The target is a thioesterase from Actinomycetes, an enzyme of the class that hydrolyzes thioester bonds; the sequence here may be just one domain of it. The site spans helices and loops, mixing exposed hydrophobic side chains with polar and charged ones.

Target sequence: MHPDARSSWFWIPHPRRAPKFRLVCFAHAGGAATHFSALSTALPPDTELWAAQLPGRFVRHREPPPTSLPELVAQMTDVLRSAADPEVPMALLGQSFGGLLAAEVARQLEPGLPVLALAVLSASPPHLLTSIPAITREEVPDLLLRTDGGAQEILDSAEFRDVVLNRVWTDLELLRQVPVVERPTLRCPVHAIAGTHDSEIGTAEMAQWQQYTESVFTMNELPAPHLIASAHAAELSDIVTELLRADLATCWNNHPVHQTEGR

The starting design, an 80-residue minibinder: SRELFLLVKHALLTIVSTFAEAIDDDGVSVEKATKFLEKVANKKDTPAGKAYAKLSDDDQKEVIDQVIDFVKETLEKAAQ

Predicted starting complex, target first:
Amino acid sequence: MHPDARSSWFWIPHPRRAPKFRLVCFAHAGGAATHFSALSTALPPDTELWAAQLPGRFVRHREPPPTSLPELVAQMTDVLRSAADPEVPMALLGQSFGGLLAAEVARQLEPGLPVLALAVLSASPPHLLTSIPAITREEVPDLLLRTDGGAQEILDSAEFRDVVLNRVWTDLELLRQVPVVERPTLRCPVHAIAGTHDSEIGTAEMAQWQQYTESVFTMNELPAPHLIASAHAAELSDIVTELLRADLATCWNNHPVHQTEGR
Amino acid sequence: SRELFLLVKHALLTIVSTFAEAIDDDGVSVEKATKFLEKVANKKDTPAGKAYAKLSDDDQKEVIDQVIDFVKETLEKAAQ
């Protein structure tokens, strides 16, 4: 693992000496890499979680926030390519906004670097984004109240309210740049995971992620709200671990790039 | 128990990290962030609040201290 890949773009809560899987995670709008701390704790020791750290927030708050989705995707893709290890398959996981970001990163990686799988949690597939009314800056507080169980306390804080609202707004502006007309497919498996208590996106919409893979598609549910990864980390770890081990055994080892050097 | 402690810790980390840079650069003291986290942890209608209520007094203080220490250490490393 190269030190440059760890220094600014990815937080690794539990470094592993000899991981068998690398799980790269992308948070919801306004979220920080620490959203995945519970999942990292719940994952088995053969899986090393890498949580994306975007410019303009938390440890990178002195950098300008990203304004170009294609540039952001290219920067993260470059880091992941340079950190790639042929003995450690890489899977991507993203929640909400992060699911769309993870899908764009996966698509850009695949021509040169195989991806083990893409897991999307509570994320509208790209072709449905044109059906969602545009959220104005003034509507962001109501969006947070519907999607984030801790939002009320943040919104009641004169000190913290504007920081969080500005960060969410920046991510929503990036979300508007997701390509919605083209439906390029991935060669890796795609696993959709829906929260049955999610008021923003249901299982029927999540099932439409099937259109984005030439490989295996699975549809999975948890009794969870919109933000799954922190509140249901143990159940999510069990599902993701089972799916990744199946993908390794069935899809990954049959990929031409891996047949001489893969597991 | 240790499971309850970690459940509370991860929930508080998730919330504080959405605004943690305000602690360093915007004049908000560690004291204000600590009071905010105590308020959140005492929300009995959340899973984290229910778990927090079951912690000993010492563990209630320790879990909040660990979250604050993580944020301070992480922001100090980023400022080097």

The binder's first helix runs past the target's Thr34, Ser37, Phe160, Arg167 and Arg62. Its second helix faces the target's Glu153, Ile154 and Glu159, and its fourth meets the target's Phe58 and Val59.

Every structure and binding outcome here is a computed prediction, with no measurement behind it. Each variant makes one substitution in the binder and is compared with the parent sequence, the best design up to that point.

## Leucine 75 to glycine

Is the p.Leu75Gly variant predicted to bind better, worse or about the same? Worse. Leu75, on the binder's fourth helix, rests against the target's Phe58, while glycine keeps no lasting contact. The binder's Thr14 also loses touch with the target's His35. Glycine removes hydrophobic surface and tends to loosen helices, and either effect could be responsible. The starting design remains the parent sequence.

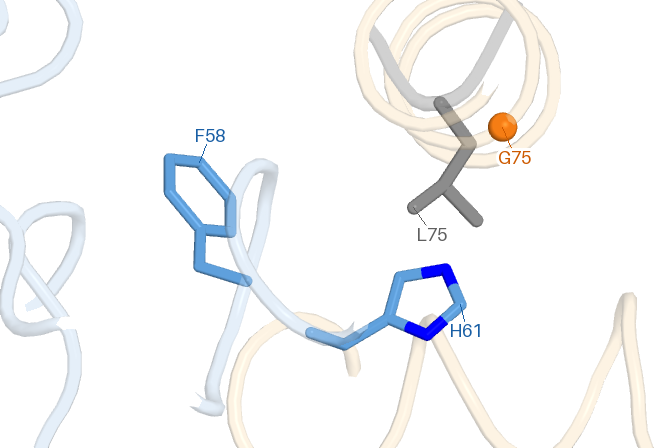
The p.Leu75Gly substitution near the target's Phe58 and His61, with the old side chain in gray, the new in orange and target residues in blue. These views use one predicted model apiece and draw its polar contacts as dashes; a bond that most other predictions lack is treated as absent in the text.

## Alanine 78 to methionine

How does p.Ala78Met look for binding? Poor; predicted binding deteriorates. Near the end of the binder's fourth helix, both alanine and methionine touch the target's Val59. The longer, more flexible side chain finds no new partner, so it may add bulk for no return. Alanine stays.

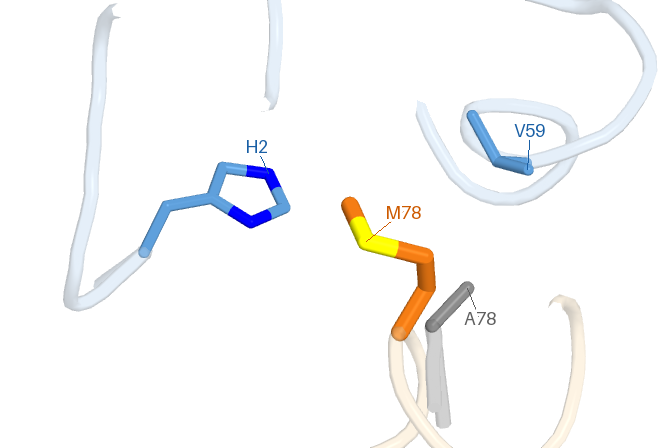
The p.Ala78Met substitution with the target's His2 and Val59.

## Glutamate 21 to glutamine

Does p.Glu21Gln improve predicted binding to the target? Yes, by a large margin. Glu21, on the binder's first helix, forms a salt bridge with the target's Arg167, hydrogen-bonds to the backbone of its Phe58 and lies against its His61 and Val163. Glutamine keeps only the His61 contact, so the contacts alone don't explain the gain. One possibility is that stripping water from a charged group here costs more than the salt bridge repays. This variant becomes the parent sequence.

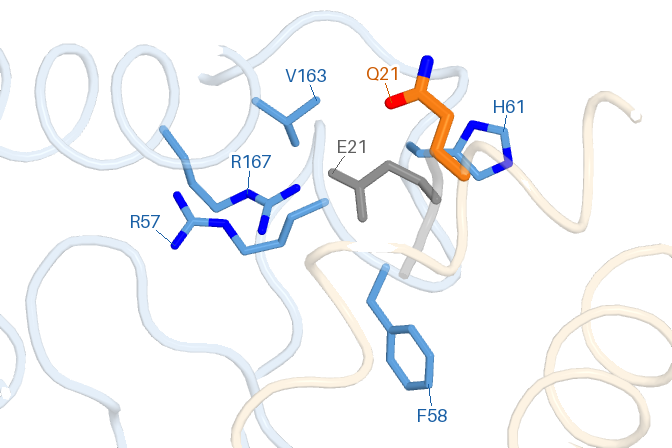
The p.Glu21Gln substitution among the target's Arg57, Phe58, His61, Val163 and Arg167.

## Lysine 39 to glutamate

Where does the p.Lys39Glu variant land in predicted binding: better, worse or tied? Much worse. Lys39, on the binder's second helix, only grazes the target's Asp156, and glutamate holds no persistent contact. Charge acts at a distance, though, and this stretch of the target also carries Glu153 and Glu159. The reversal probably turns attraction into repulsion. Lysine is kept.

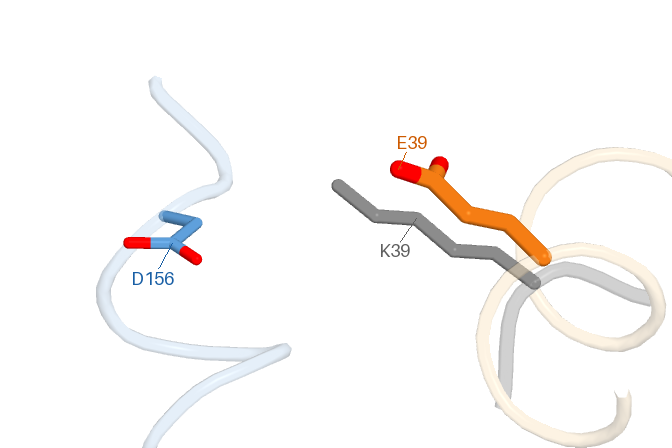
The p.Lys39Glu substitution near the target's Asp156.

## Histidine 10 to phenylalanine

What is the outlook for p.His10Phe? Very poor; modelled binding falls sharply. His10, on the binder's first helix, hydrogen-bonds to the target's Ser37 and Thr41 and sits against its Ser37 and Ala38. Phenylalanine touches the same residues but cannot make those bonds, which likely accounts for much of the loss. The binder's Val16 also parts from the target's Thr34 and Phe58, and the binder's Ser17 loses a hydrogen bond to the target's Arg167. Histidine stays.

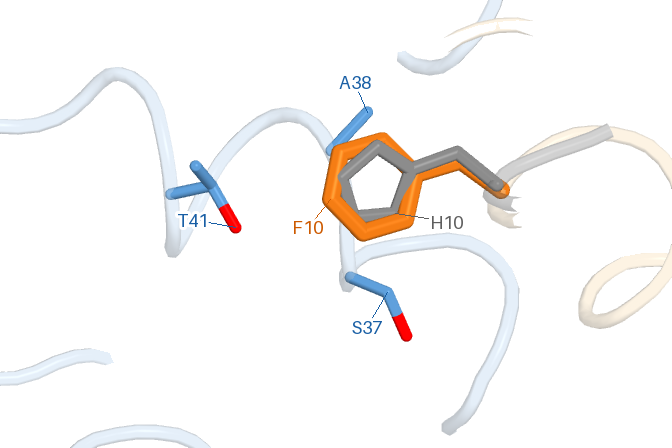
The p.His10Phe substitution with the target's Ser37, Ala38 and Thr41.

## Leucine 13 to lysine

Is p.Leu13Lys expected to improve binding? No, it makes predicted binding far worse. Leu13, on the binder's first helix, makes a backbone hydrogen bond to the target's Thr34. With lysine, the complex has no reliable modelled arrangement, so new contacts can't be read. Lysine has the same backbone, which suggests the trouble is its side chain, perhaps a charge in a sheltered spot. The parent sequence is unchanged.

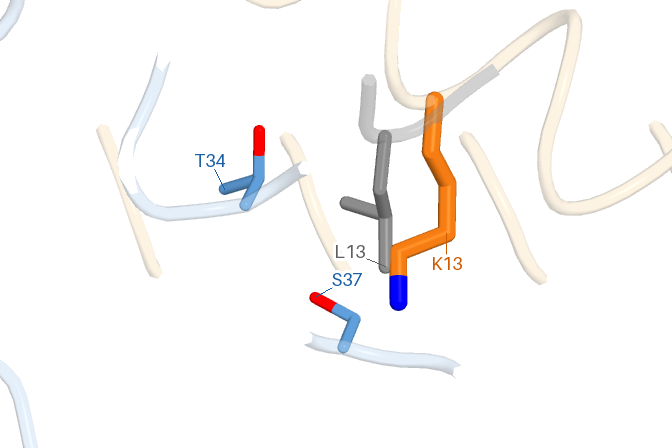
The p.Leu13Lys substitution near the target's Thr34 and Ser37.

## Threonine 14 to isoleucine

Better, worse or a tie for p.Thr14Ile? The prediction is worse. Thr14, on the binder's first helix, lies against the target's His35, whereas isoleucine only brushes the target's Thr34, His35 and Ser230. The binder's Thr18 picks up the target's Ile154, but the binder's Val16 loses the target's Thr34 and Phe58. A larger, oily side chain may fit this polar patch poorly and nudge the helix. Threonine is retained.

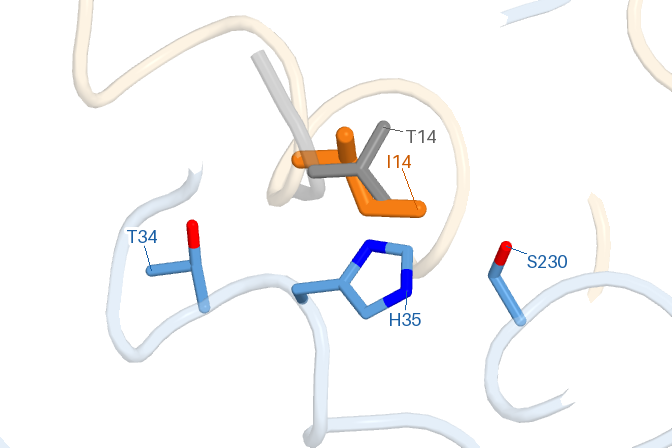
The p.Thr14Ile substitution with the target's Thr34, His35 and Ser230.

## Aspartate 24 to glutamate

How does binding look with p.Asp24Glu? Poor; it is computed to weaken. In the parent sequence, Asp24, late in the binder's first helix, touches and hydrogen-bonds to the target's His61 and forms a salt bridge with its Arg62. Glutamate does all the same things, so the contacts leave the decline unexplained. Aspartate stays.

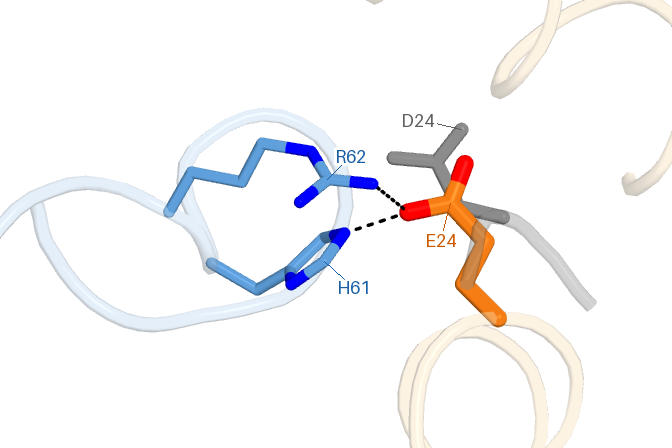
The p.Asp24Glu substitution beside the target's His61 and Arg62.

## Aspartate 25 to glutamine

Does p.Asp25Gln strengthen modelled binding? Yes. At the end of the binder's first helix, Asp25 forms a salt bridge with the target's Arg62. Glutamine instead lies along the target's His61 and hydrogen-bonds to its backbone.

Other contacts shift too. The binder's Thr18 and Gln21 gain the target's Val163, and the binder's Lys77 gains the target's Val59. Meanwhile, the binder's Thr14 leaves the target's His35, and the binder's Val16 leaves the target's Thr34 and Phe58. A neutral amide that reaches the loop's backbone may seat the helix better than a second acid beside Asp24. The substitution joins Gln21 in the parent sequence.

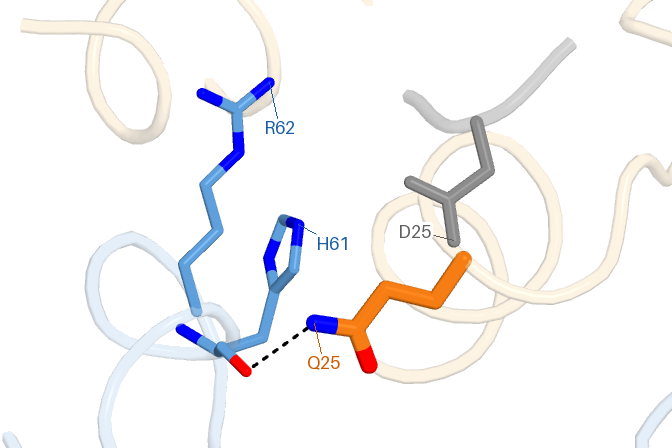
The p.Asp25Gln substitution with the target's His61 and Arg62, the old binder laid onto the new pose.

## Phenylalanine 19 to leucine

Is the p.Phe19Leu variant better, worse or level in predicted binding? Better. Both side chains reach from the binder's first helix to the target's Phe160, so the changes lie nearby. The binder's Val16 regains the target's Phe58, while the binder's Ser17 trades its hydrogen bonds with the target's Arg167 for one to the Phe58 backbone. The binder's Gln21 bonds to the backbone of the target's Gly56, and the binder's Thr18 loses the target's Val163.

Leucine preserves the hydrophobic contact with less bulk, which may let the helix settle toward the target's Phe58 loop. It is carried forward.

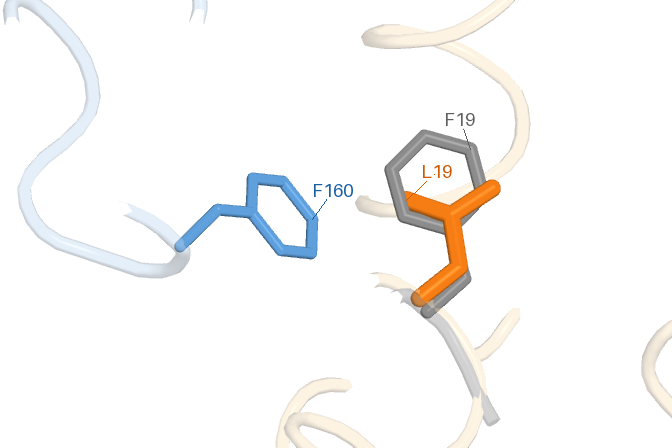
The p.Phe19Leu substitution against the target's Phe160.

## Leucine 7 to valine

How does p.Leu7Val fare? Unremarkably, with predicted binding about unchanged. Neither residue, early in the binder's first helix, stays in contact with the target, which probably explains the tolerance. The binder's Val16 loses the target's Phe58 at no evident cost. The parent sequence keeps leucine.

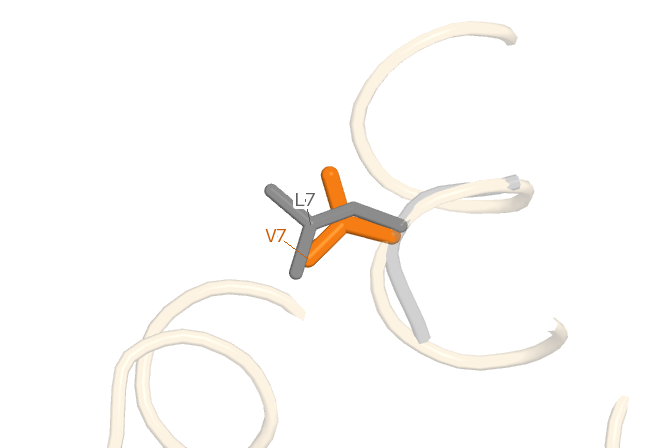
The p.Leu7Val substitution, with no target residue close enough to be drawn.

## Phenylalanine 70 to methionine

Does p.Phe70Met improve predicted binding? No, it's roughly neutral. Phe70, on the binder's fourth helix, nestles against the target's Trp11, Thr34 and Phe58. Methionine gives up Thr34 but keeps both aromatic partners, suggesting that a flexible hydrophobic chain can stand in for the ring. With nothing gained, phenylalanine stays.

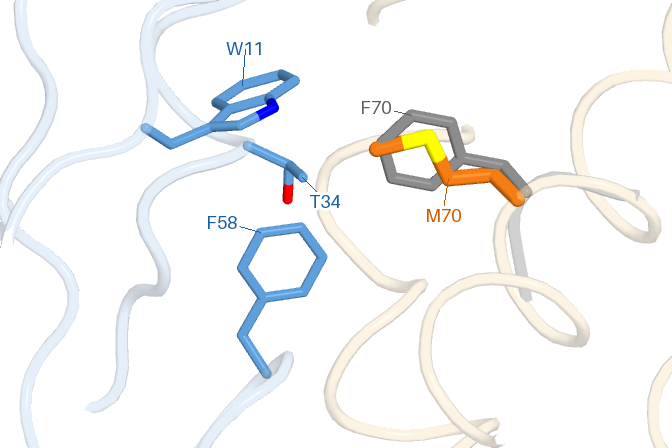
The p.Phe70Met substitution with the target's Trp11, Thr34 and Phe58.

## Aspartate 24 to tyrosine

Does p.Asp24Tyr come out ahead, behind or tied? Tied, in predicted binding. Tyrosine rests against the target's His61 and Arg62, giving up aspartate's hydrogen bond and salt bridge. The binder's Ser17, Thr18 and Ala78 gain contacts with the target's Arg167, Val163 and Arg62, respectively. The binder's Val16 loses the target's Phe58, and the binder's Gln25 loses its bond to the target's His61 backbone. These changes may cancel out, and the salt bridge appears replaceable. Aspartate is retained.

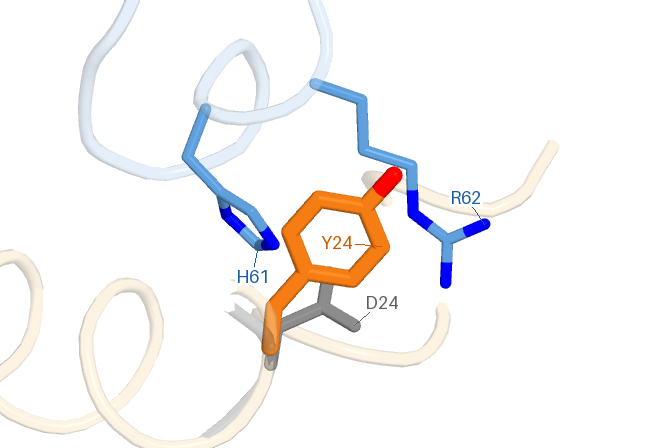
The p.Asp24Tyr substitution beside the target's His61 and Arg62.

## Lysine 77 to phenylalanine

What is the picture for p.Lys77Phe? Unremarkable; computed binding holds about level. Lys77, on the binder's fourth helix, touches the target's Val59. Phenylalanine keeps that contact and adds the target's Met1 and Pro3, while the binder's Phe70 also reaches Met1. Chain ends are often mobile, so contacts there may be worth little. Lysine stays.

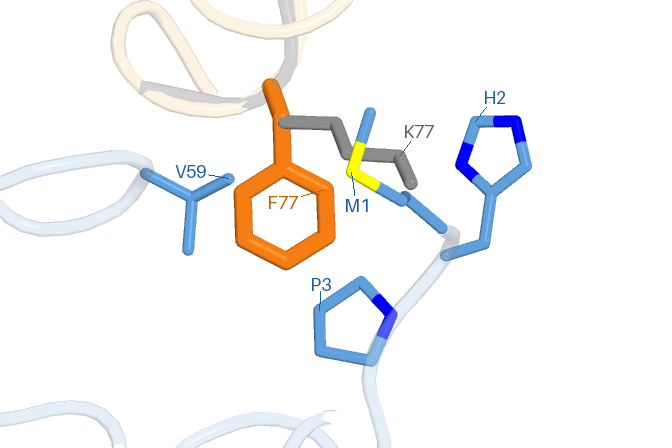
The p.Lys77Phe substitution with the target's Met1, His2, Pro3 and Val59.

## Leucine 6 to isoleucine

Is binding predicted to improve with p.Leu6Ile? No, it's roughly neutral. Both isomers, near the start of the binder's first helix, merely skim the target's Thr41. Similar chemistry at the edge of the interface plausibly changes little. The parent sequence stands.

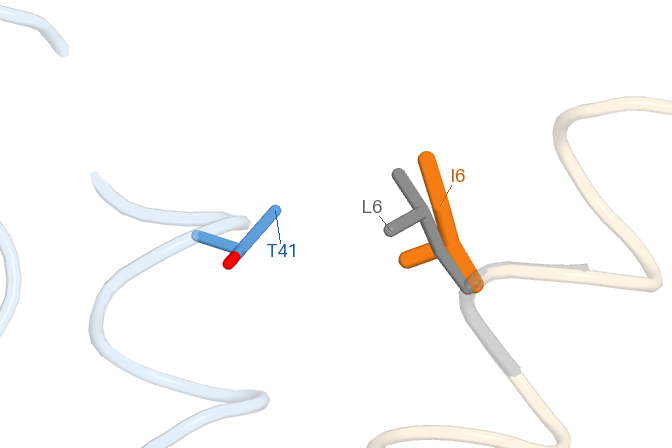
The p.Leu6Ile substitution near the target's Thr41.

## What this target wants

The best design carries p.Glu21Gln, p.Asp25Gln and p.Phe19Leu. It is predicted to bind far better than the starting design, and its interface is modelled with confidence.

Final sequence: SRELFLLVKHALLTIVSTLAQAIDQDGVSVEKATKFLEKVANKKDTPAGKAYAKLSDDDQKEVIDQVIDFVKETLEKAAQ

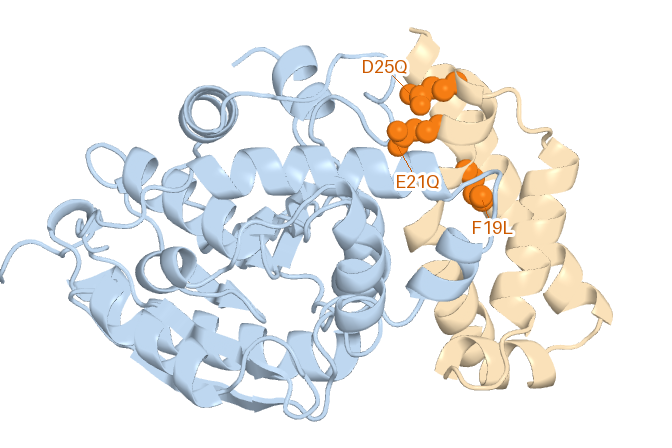
The whole final complex, with the target in pale blue, the binder in pale orange and the side chains that differ from the start as orange spheres.

The predictions favor neutral amides at binder positions 21 and 25, beside the target's His61, even though each replaces a salt bridge. In the final design, Gln21 also hydrogen-bonds to the target's Gly56 backbone and Arg167. The binder's His10 supplies hydrogen bonds to the target's Ser37 and Thr41, and at binder position 24, aspartate and tyrosine fare alike.

Hydrophobic contact gathers around the target's Phe160 and Phe58. Against Phe160, leucine is favored over phenylalanine at binder position 19, with the binder's Ala22, Val28 and Phe36 adding contacts that go untested. Against Phe58, phenylalanine or methionine serves at binder position 70. Facing the target's acidic stretch, the binder's Lys39 is worth keeping, while its untested Lys32 and Lys43 form salt bridges with the target's Glu159 and Glu153.

In the binder, the predictions argue most strongly against glutamate at 21 or 39, phenylalanine at 10 and lysine at 13. They also disfavor isoleucine at 14, glutamate at 24, glycine at 75 and methionine at 78.